# Substitutions in a nanobody against a Bacillales glutaredoxin family protein

The starting design is a nanobody (VHH) that sits across helices and a strand of its target, a glutaredoxin family protein from Bacillales.

Target: MEKKVVLWSSYTCQLCTDLKLFFEEHQITYENQDMKKDDSLRDIIEAKYGIRKAPVVEVGDDVVIGGGQWSEENWKQLKELLNLSEAVK

Starting nanobody: QVQLQESGGGLVQAGDSLRLSCAASGRTSGISSMGWFRQAPGKEREFVAASRTSPVYRDSVKGRFTISRNNAKNTVYLQMNSLKPEDTAVYYCVAFVYTPTSDESFIRMKEYWGQGTQVTVSS

Numbering is sequential along each chain, not by an antibody scheme. All structures and changes in binding here are predictions, not measurements.

The binder's framework residues Phe37 and Phe47 join CDR1, CDR2 and Phe96 of CDR3 in covering target Asp43 to Gly50, a mostly helical stretch. Further along CDR3, Ile107 and Met109 pair their backbones with target Val63 and Asp61. Binder Arg108, Lys110 and Glu111 form salt bridges with target Asp62, Asp61 and Lys48, respectively. Each step is compared with the reference, the best design so far.

## Step 1: Phe106Val + Met109Ser

Predicted binding is weaker, and the starting design stays the reference. In CDR3, Phe106 lies against target Gln77, Glu80 and Leu81, whereas valine reaches Asp62 and Gln77. Ser109 keeps the backbone hydrogen bond but loses methionine's contacts with target Lys48 and Tyr49. Both side chains shrink, and their effects cannot be separated here.

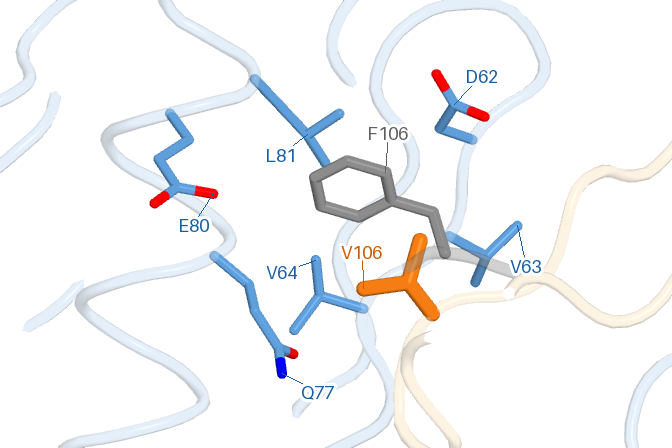
Phe106Val, with the old side chain gray, the new one orange and target residues, including Gln77, Glu80 and Leu81, blue. Dashes in these pictures mark polar contacts in a single prediction; only those that persist from model to model count as bonds in the text.

## Step 2: Arg52Ser + Val56Ile + Met109Ser

This variant scores below the reference. In CDR2, Arg52 rests on target Ala47, Tyr49 and Gly50 and hydrogen-bonds to the Lys48 backbone; serine only grazes target Glu46. Ile56 gains target Ala47 as binder Phe47 loses it, and Ser109 gives up target Lys48. Losing arginine's reach is a plausible cause.

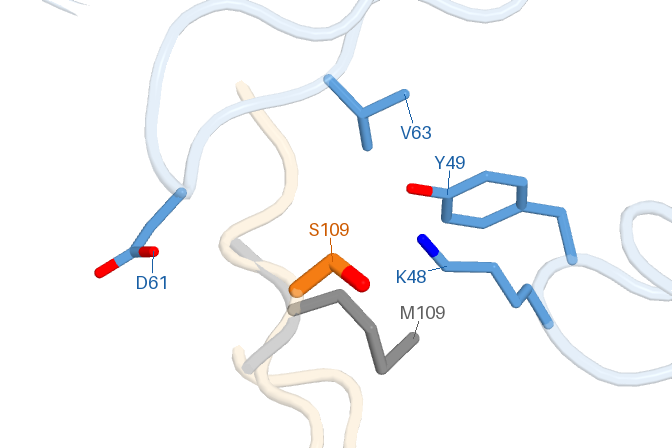
Met109Ser beside target Lys48, Tyr49 and Asp61.

## Step 3: Ser54Asn + Val56Ile

Predicted affinity is higher, and both CDR2 substitutions enter the reference. Position 54 has no lasting target contact either way. Ile56 keeps valine's contacts with target Asp43 and Glu46 and adds Ala47, which binder Phe47 and Ala50 release. The extra carbon may cover this helix better, though Asn54 could contribute indirectly.

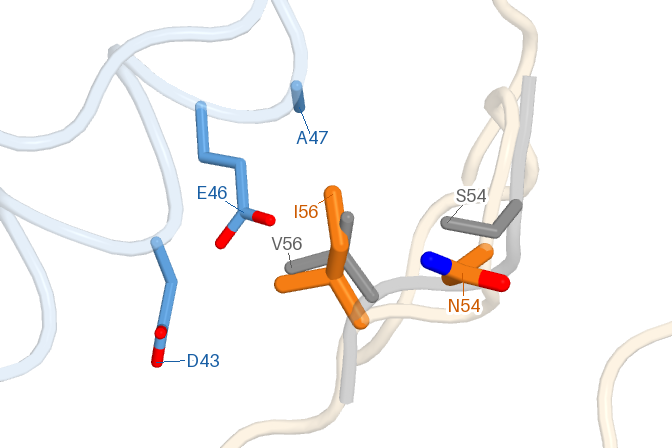
Ser54Asn + Val56Ile with target Asp43, Glu46 and Ala47.

## Step 4: Asp103Arg + Met109Ala

By the model, this pair makes the nanobody less likely to bind. Neither residue at CDR3 position 103 steadily engages the target. Ala109 retains the backbone bond to target Asp61 but leaves Tyr49. That is the visible loss, although it need not be the cause.

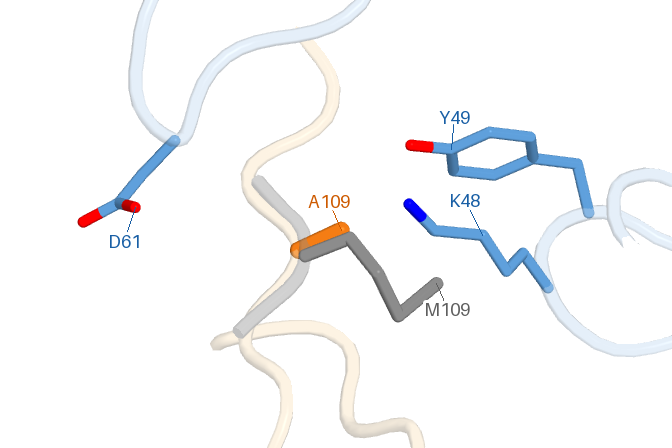
Met109Ala near target Lys48, Tyr49 and Asp61.

## Step 5: Ser32Phe + Arg52Gly + Met109Gly

Predicted binding is far weaker. In CDR1, Ser32 only brushes target Lys48, while phenylalanine spreads over Ala47 to Gly50. Gly52 loses all of arginine's contacts, including hydrogen bonds to the target's Ala47 and Lys48 backbone. Gly109 loses target Tyr49, binder Arg108 slips off target Asp61, and binder Ser105 gains target Gln77. The missing hydrogen bonds may matter, and two glycines may also loosen the loops.

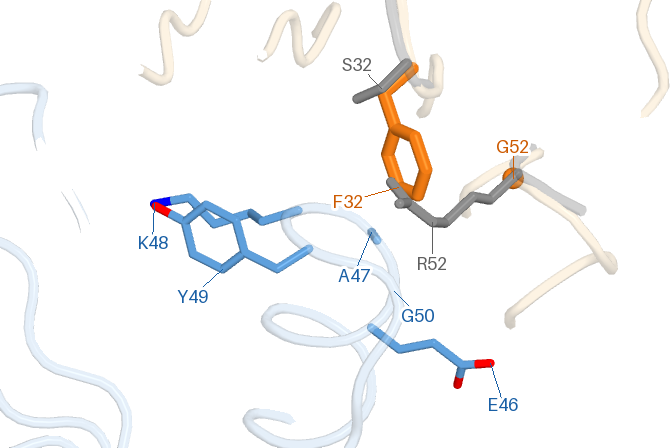
Ser32Phe + Arg52Gly along target Glu46 to Gly50.

## Step 6: Asp103Arg + Glu104Pro + Phe106Val

The combination scores above the reference and replaces it. Two acidic CDR3 residues without steady contacts give way to Arg103, lightly touching target Gln77, Glu80 and Leu81, and Pro104, brushing target Glu73 and Gln77. Val106 trades target Leu81 for Asp62. Removing negative charge near an acidic helix may help, and proline may stiffen the loop, but no substitution earns the credit alone.

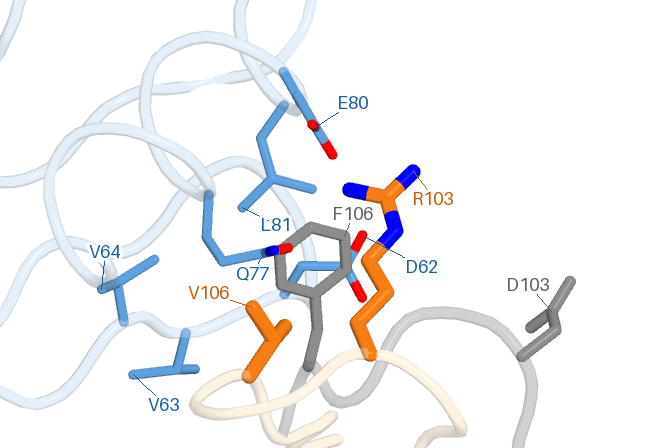
Asp103Arg + Phe106Val with target Asp62, Gln77, Glu80 and Leu81.

## Step 7: Phe96Glu + Ile107Glu

Predicted affinity drops. Unlike Phe96, Glu96 contacts target Lys48 without covering Ala47. Glu107 preserves the backbone bond to target Val63 but loses Ile65. Both put a charge where a hydrophobic CDR3 side chain meets nonpolar surface, probably a poor exchange.

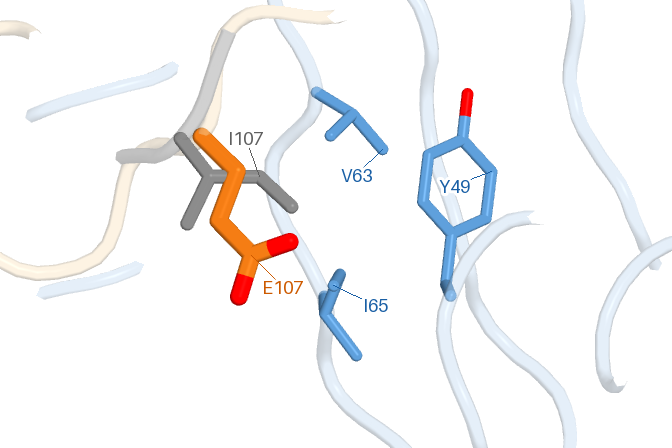
Ile107Glu beside target Tyr49, Val63 and Ile65.

## Step 8: Thr101Ser + Ile107Leu

Predicted binding is about the same, so the reference stands. CDR3 position 101 makes no steady contact before or after. Leu107 keeps the backbone bond and leans on target Val63 instead of Ile65, while binder Phe47 regains target Ala47. This strand seems to accept either aliphatic shape.

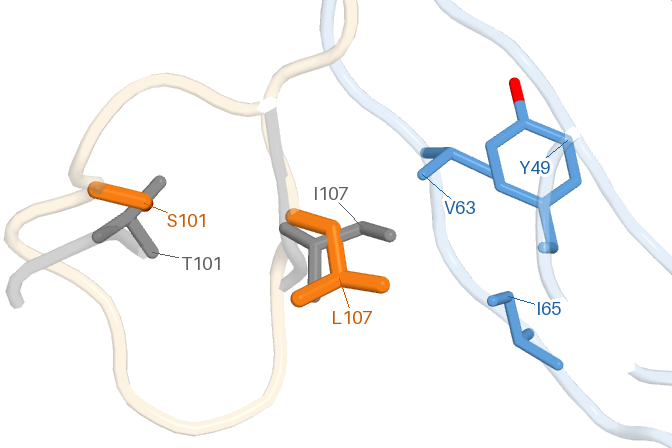
Thr101Ser + Ile107Leu with target Tyr49, Val63 and Ile65.

## Step 9: Ser32Phe

Alone, this substitution scores roughly level with the reference and is not kept. The ring again covers target Ala47 to Gly50, but binder Arg52 loses both hydrogen bonds to the target backbone and its contact with target Tyr49. The two side chains appear to compete for one patch, with gain and loss cancelling.

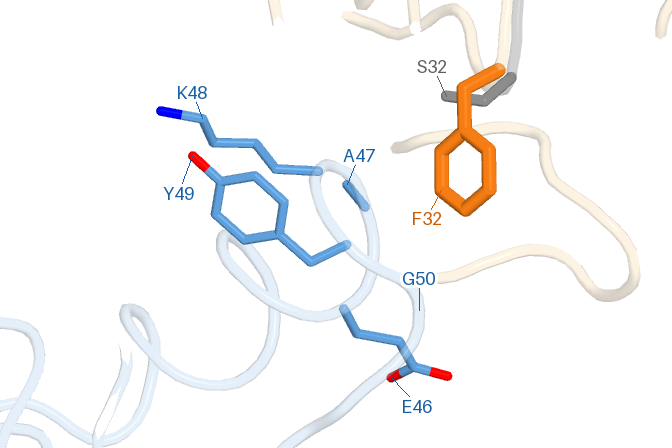
Ser32Phe next to target Glu46 to Gly50.

## Step 10: Phe96Ile + Arg103Tyr

The model finds this variant much less likely to bind. Where Phe96 covers target Ala47 and Lys48, isoleucine hardly reaches Lys48. Tyr103 settles against target Gln77 but removes a positive charge near Glu80. Hydrophobicity without the ring's reach may be insufficient at 96, though the lost charge could share the blame.

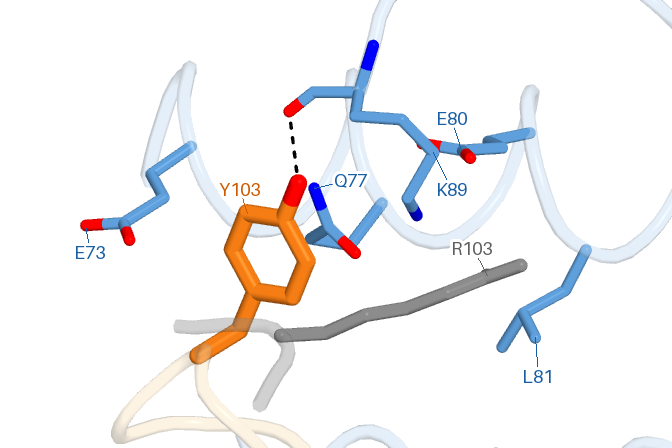
Arg103Tyr with target Glu73, Gln77, Glu80 and Leu81.

## Step 11: Ser32Phe + Ile56Ser + Arg108Leu

The result is lower predicted affinity. Phe32 again displaces the hydrogen bonds of binder Arg52. Ser56 merely skims target Asp43, abandoning Glu46 and Ala47, while Leu108 still touches target Asp61 but brings no complementary charge. New contacts from binder residues 103 to 105 do not compensate. Since Ser32Phe alone is neutral, positions 56 and 108 are the likelier causes.

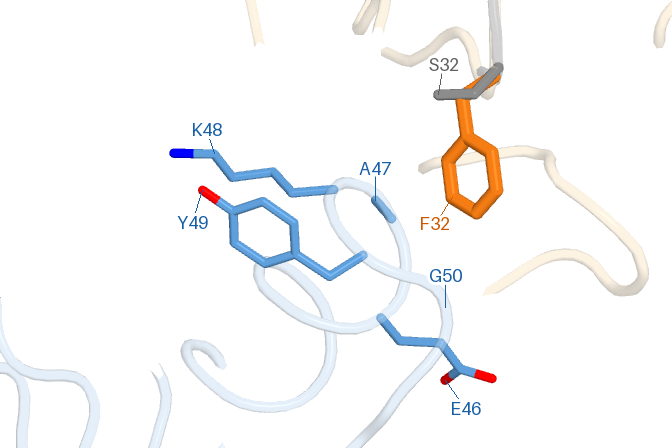
Ser32Phe with target Ala47, Lys48, Tyr49 and Gly50.

## Step 12: Phe96Tyr + Ser105Asp

Predicted affinity hardly moves, and neither substitution is retained. Tyr96 preserves the contacts with target Ala47 and Lys48, consistent with a preference for a ring. In CDR3, Ser105 grazes target Glu73, and aspartate adds only faint contacts with Val63 to Ile65 and Asn74. Binder Arg103 and Pro104 settle onto target Gln77 and Glu73 without evident benefit.

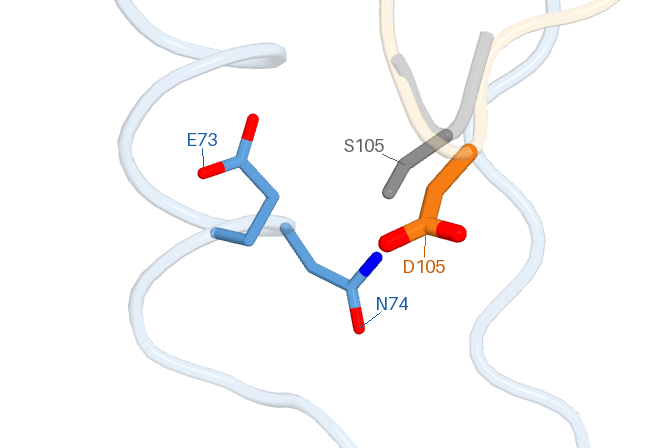
Ser105Asp near target Glu73 and Asn74.

## Step 13: Ser105Asn + Met109Ser

By the model, this pair is about as likely to bind as the reference, which stays. Asn105 gains a backbone hydrogen bond with target Ile65, a residue that binder Ile107 releases. Ser109 loses target Lys48 and Tyr49 but holds its backbone bond to Asp61. Methionine therefore seems dispensable in this setting.

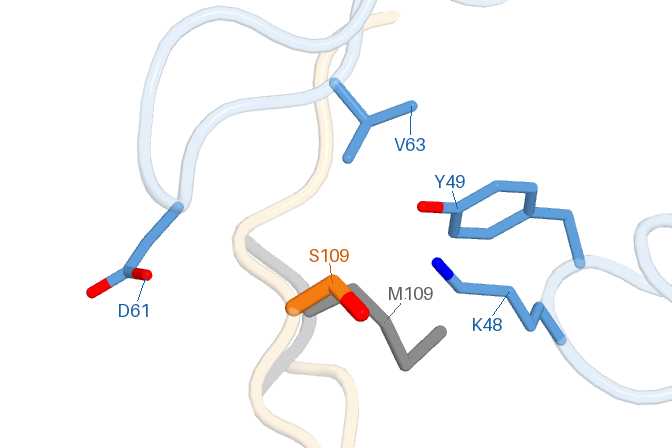
Met109Ser with target Lys48, Tyr49, Asp61 and Val63.

## Step 14: Arg52Ser + Arg103Gly

Replacing both arginines weakens predicted binding. Ser52 only brushes target Glu46 and Ala47, losing both hydrogen bonds, and Gly103 gives up its light touch on target Gln77, Glu80 and Leu81. Every variant lacking Arg52 fares worse, which suggests that it matters, although it is never changed alone.

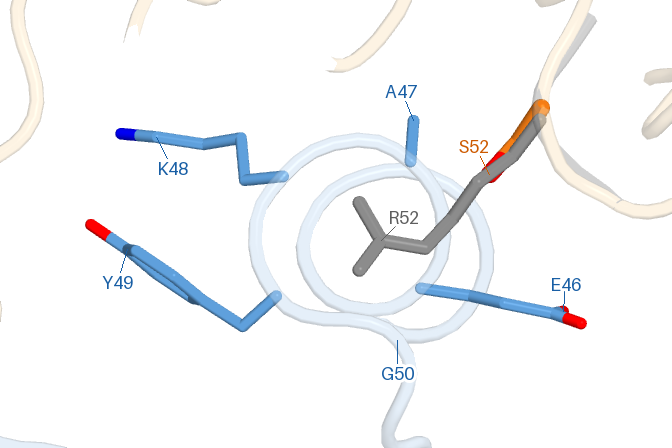
Arg52Ser beside target Glu46 to Gly50.

## Step 15: Ser105Asn

There is little change in predicted binding, and serine stays. As in step 13, a backbone bond to target Ile65 appears while binder Ile107 loses its contact there, possibly an even trade. The matching outcomes suggest that Met109Ser costs little alongside Asn105.

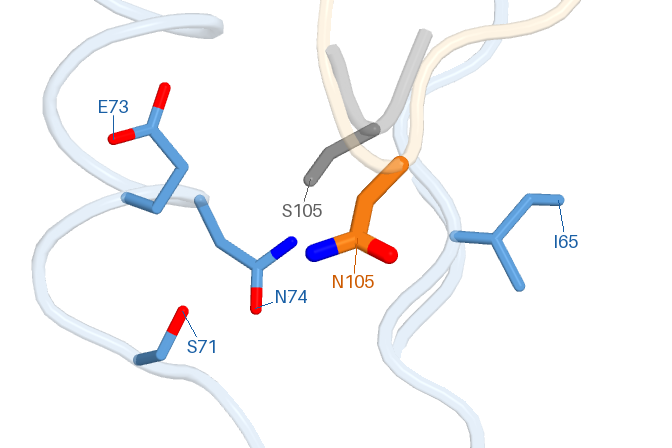
Ser105Asn among target Ile65, Ser71, Glu73 and Asn74.

## Step 16: Tyr98Leu

Predicted binding is stronger, and Leu98 joins the reference. Tyrosine at this CDR3 position has no stable target contact, whereas leucine rests against target Tyr49. Binder Arg103 and Pro104 also close onto target Gln77 and Glu73, but they do so in neutral variants too. The new hydrophobic contact is thus the likelier explanation.

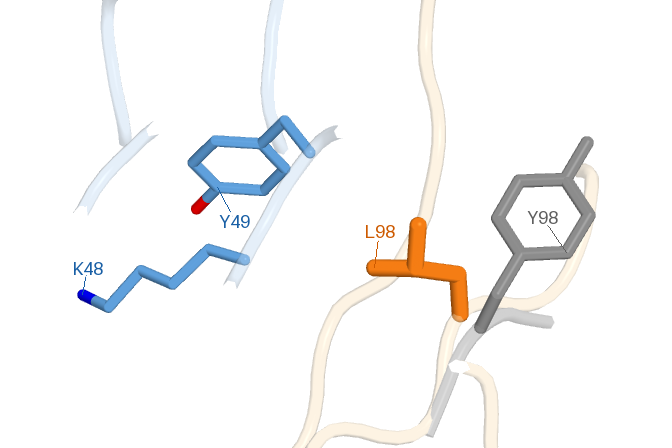
Tyr98Leu beside target Lys48 and Tyr49.

## Step 17: Ser105Asp + Arg108His + Glu111Tyr

These CDR3 substitutions score below the reference and are dropped. Asp105 makes the same faint contacts as serine. His108 turns the salt bridge with target Asp62 into a hydrogen bond, and Tyr111 turns the one with target Lys48 into simple packing. Binder Arg52 also stops resting on target Ala47. Losing two charge pairs plausibly explains the decline.

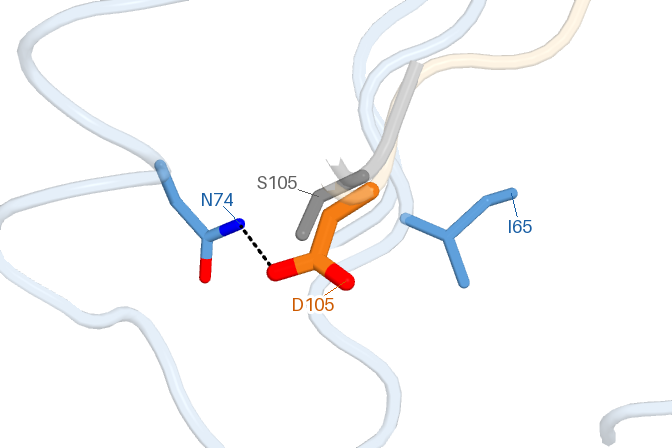
Ser105Asp near target Ile65 and Asn74.

## The final design

The best design carries Ser54Asn + Val56Ile + Tyr98Leu + Asp103Arg + Glu104Pro + Phe106Val, from steps 3, 6 and 16.

Final nanobody: QVQLQESGGGLVQAGDSLRLSCAASGRTSGISSMGWFRQAPGKEREFVAASRTNPIYRDSVKGRFTISRNNAKNTVYLQMNSLKPEDTAVYYCVAFVLTPTSRPSVIRMKEYWGQGTQVTVSS

Its predicted binding is far stronger than that of the start, and its interface is modelled with confidence. Here binder Arg103 hydrogen-bonds to target Gln77 and forms a salt bridge with Glu80, while binder Val106 lies against target Gln77 and Leu81.

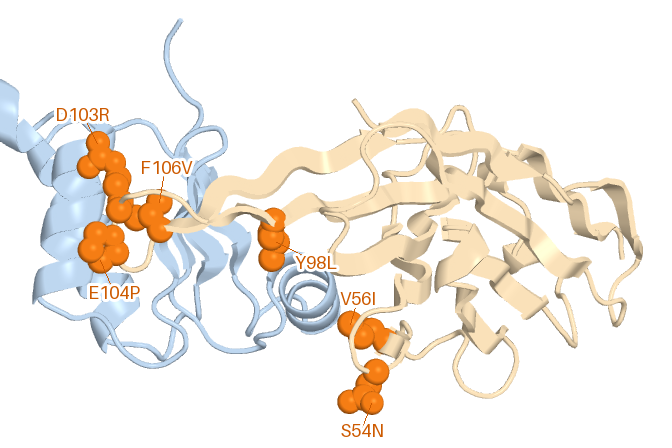
The final complex, with the target pale blue, the binder pale orange and the substituted side chains as orange spheres.

## What this target wants from a binder

Along target Asp43 to Gly50, the predictions favor hydrophobic cover from the binder: isoleucine at 56, an aromatic ring at 96 and leucine at 98, with Arg52 bonding to the backbone at the helix end. Only Leu98 shows a gain in isolation; the other preferences are inferred from combinations.

Along target Asp61 to Ile65, they favor backbone pairing through binder positions 107 and 109, with an aliphatic side chain at 107 and some latitude at 109. They also favor complementary charges: binder Arg108 and Lys110 facing the target's aspartates, Glu111 facing target Lys48, and Arg103 with Pro104 in place of acids near target Glu73 and Glu80.

The predictions argue against tiny side chains at binder positions 52 or 56, glutamates at 96 and 107, and giving up the salt bridges. Extra contact at 32 or 105 brings no predicted gain when it displaces a neighbor's existing hold.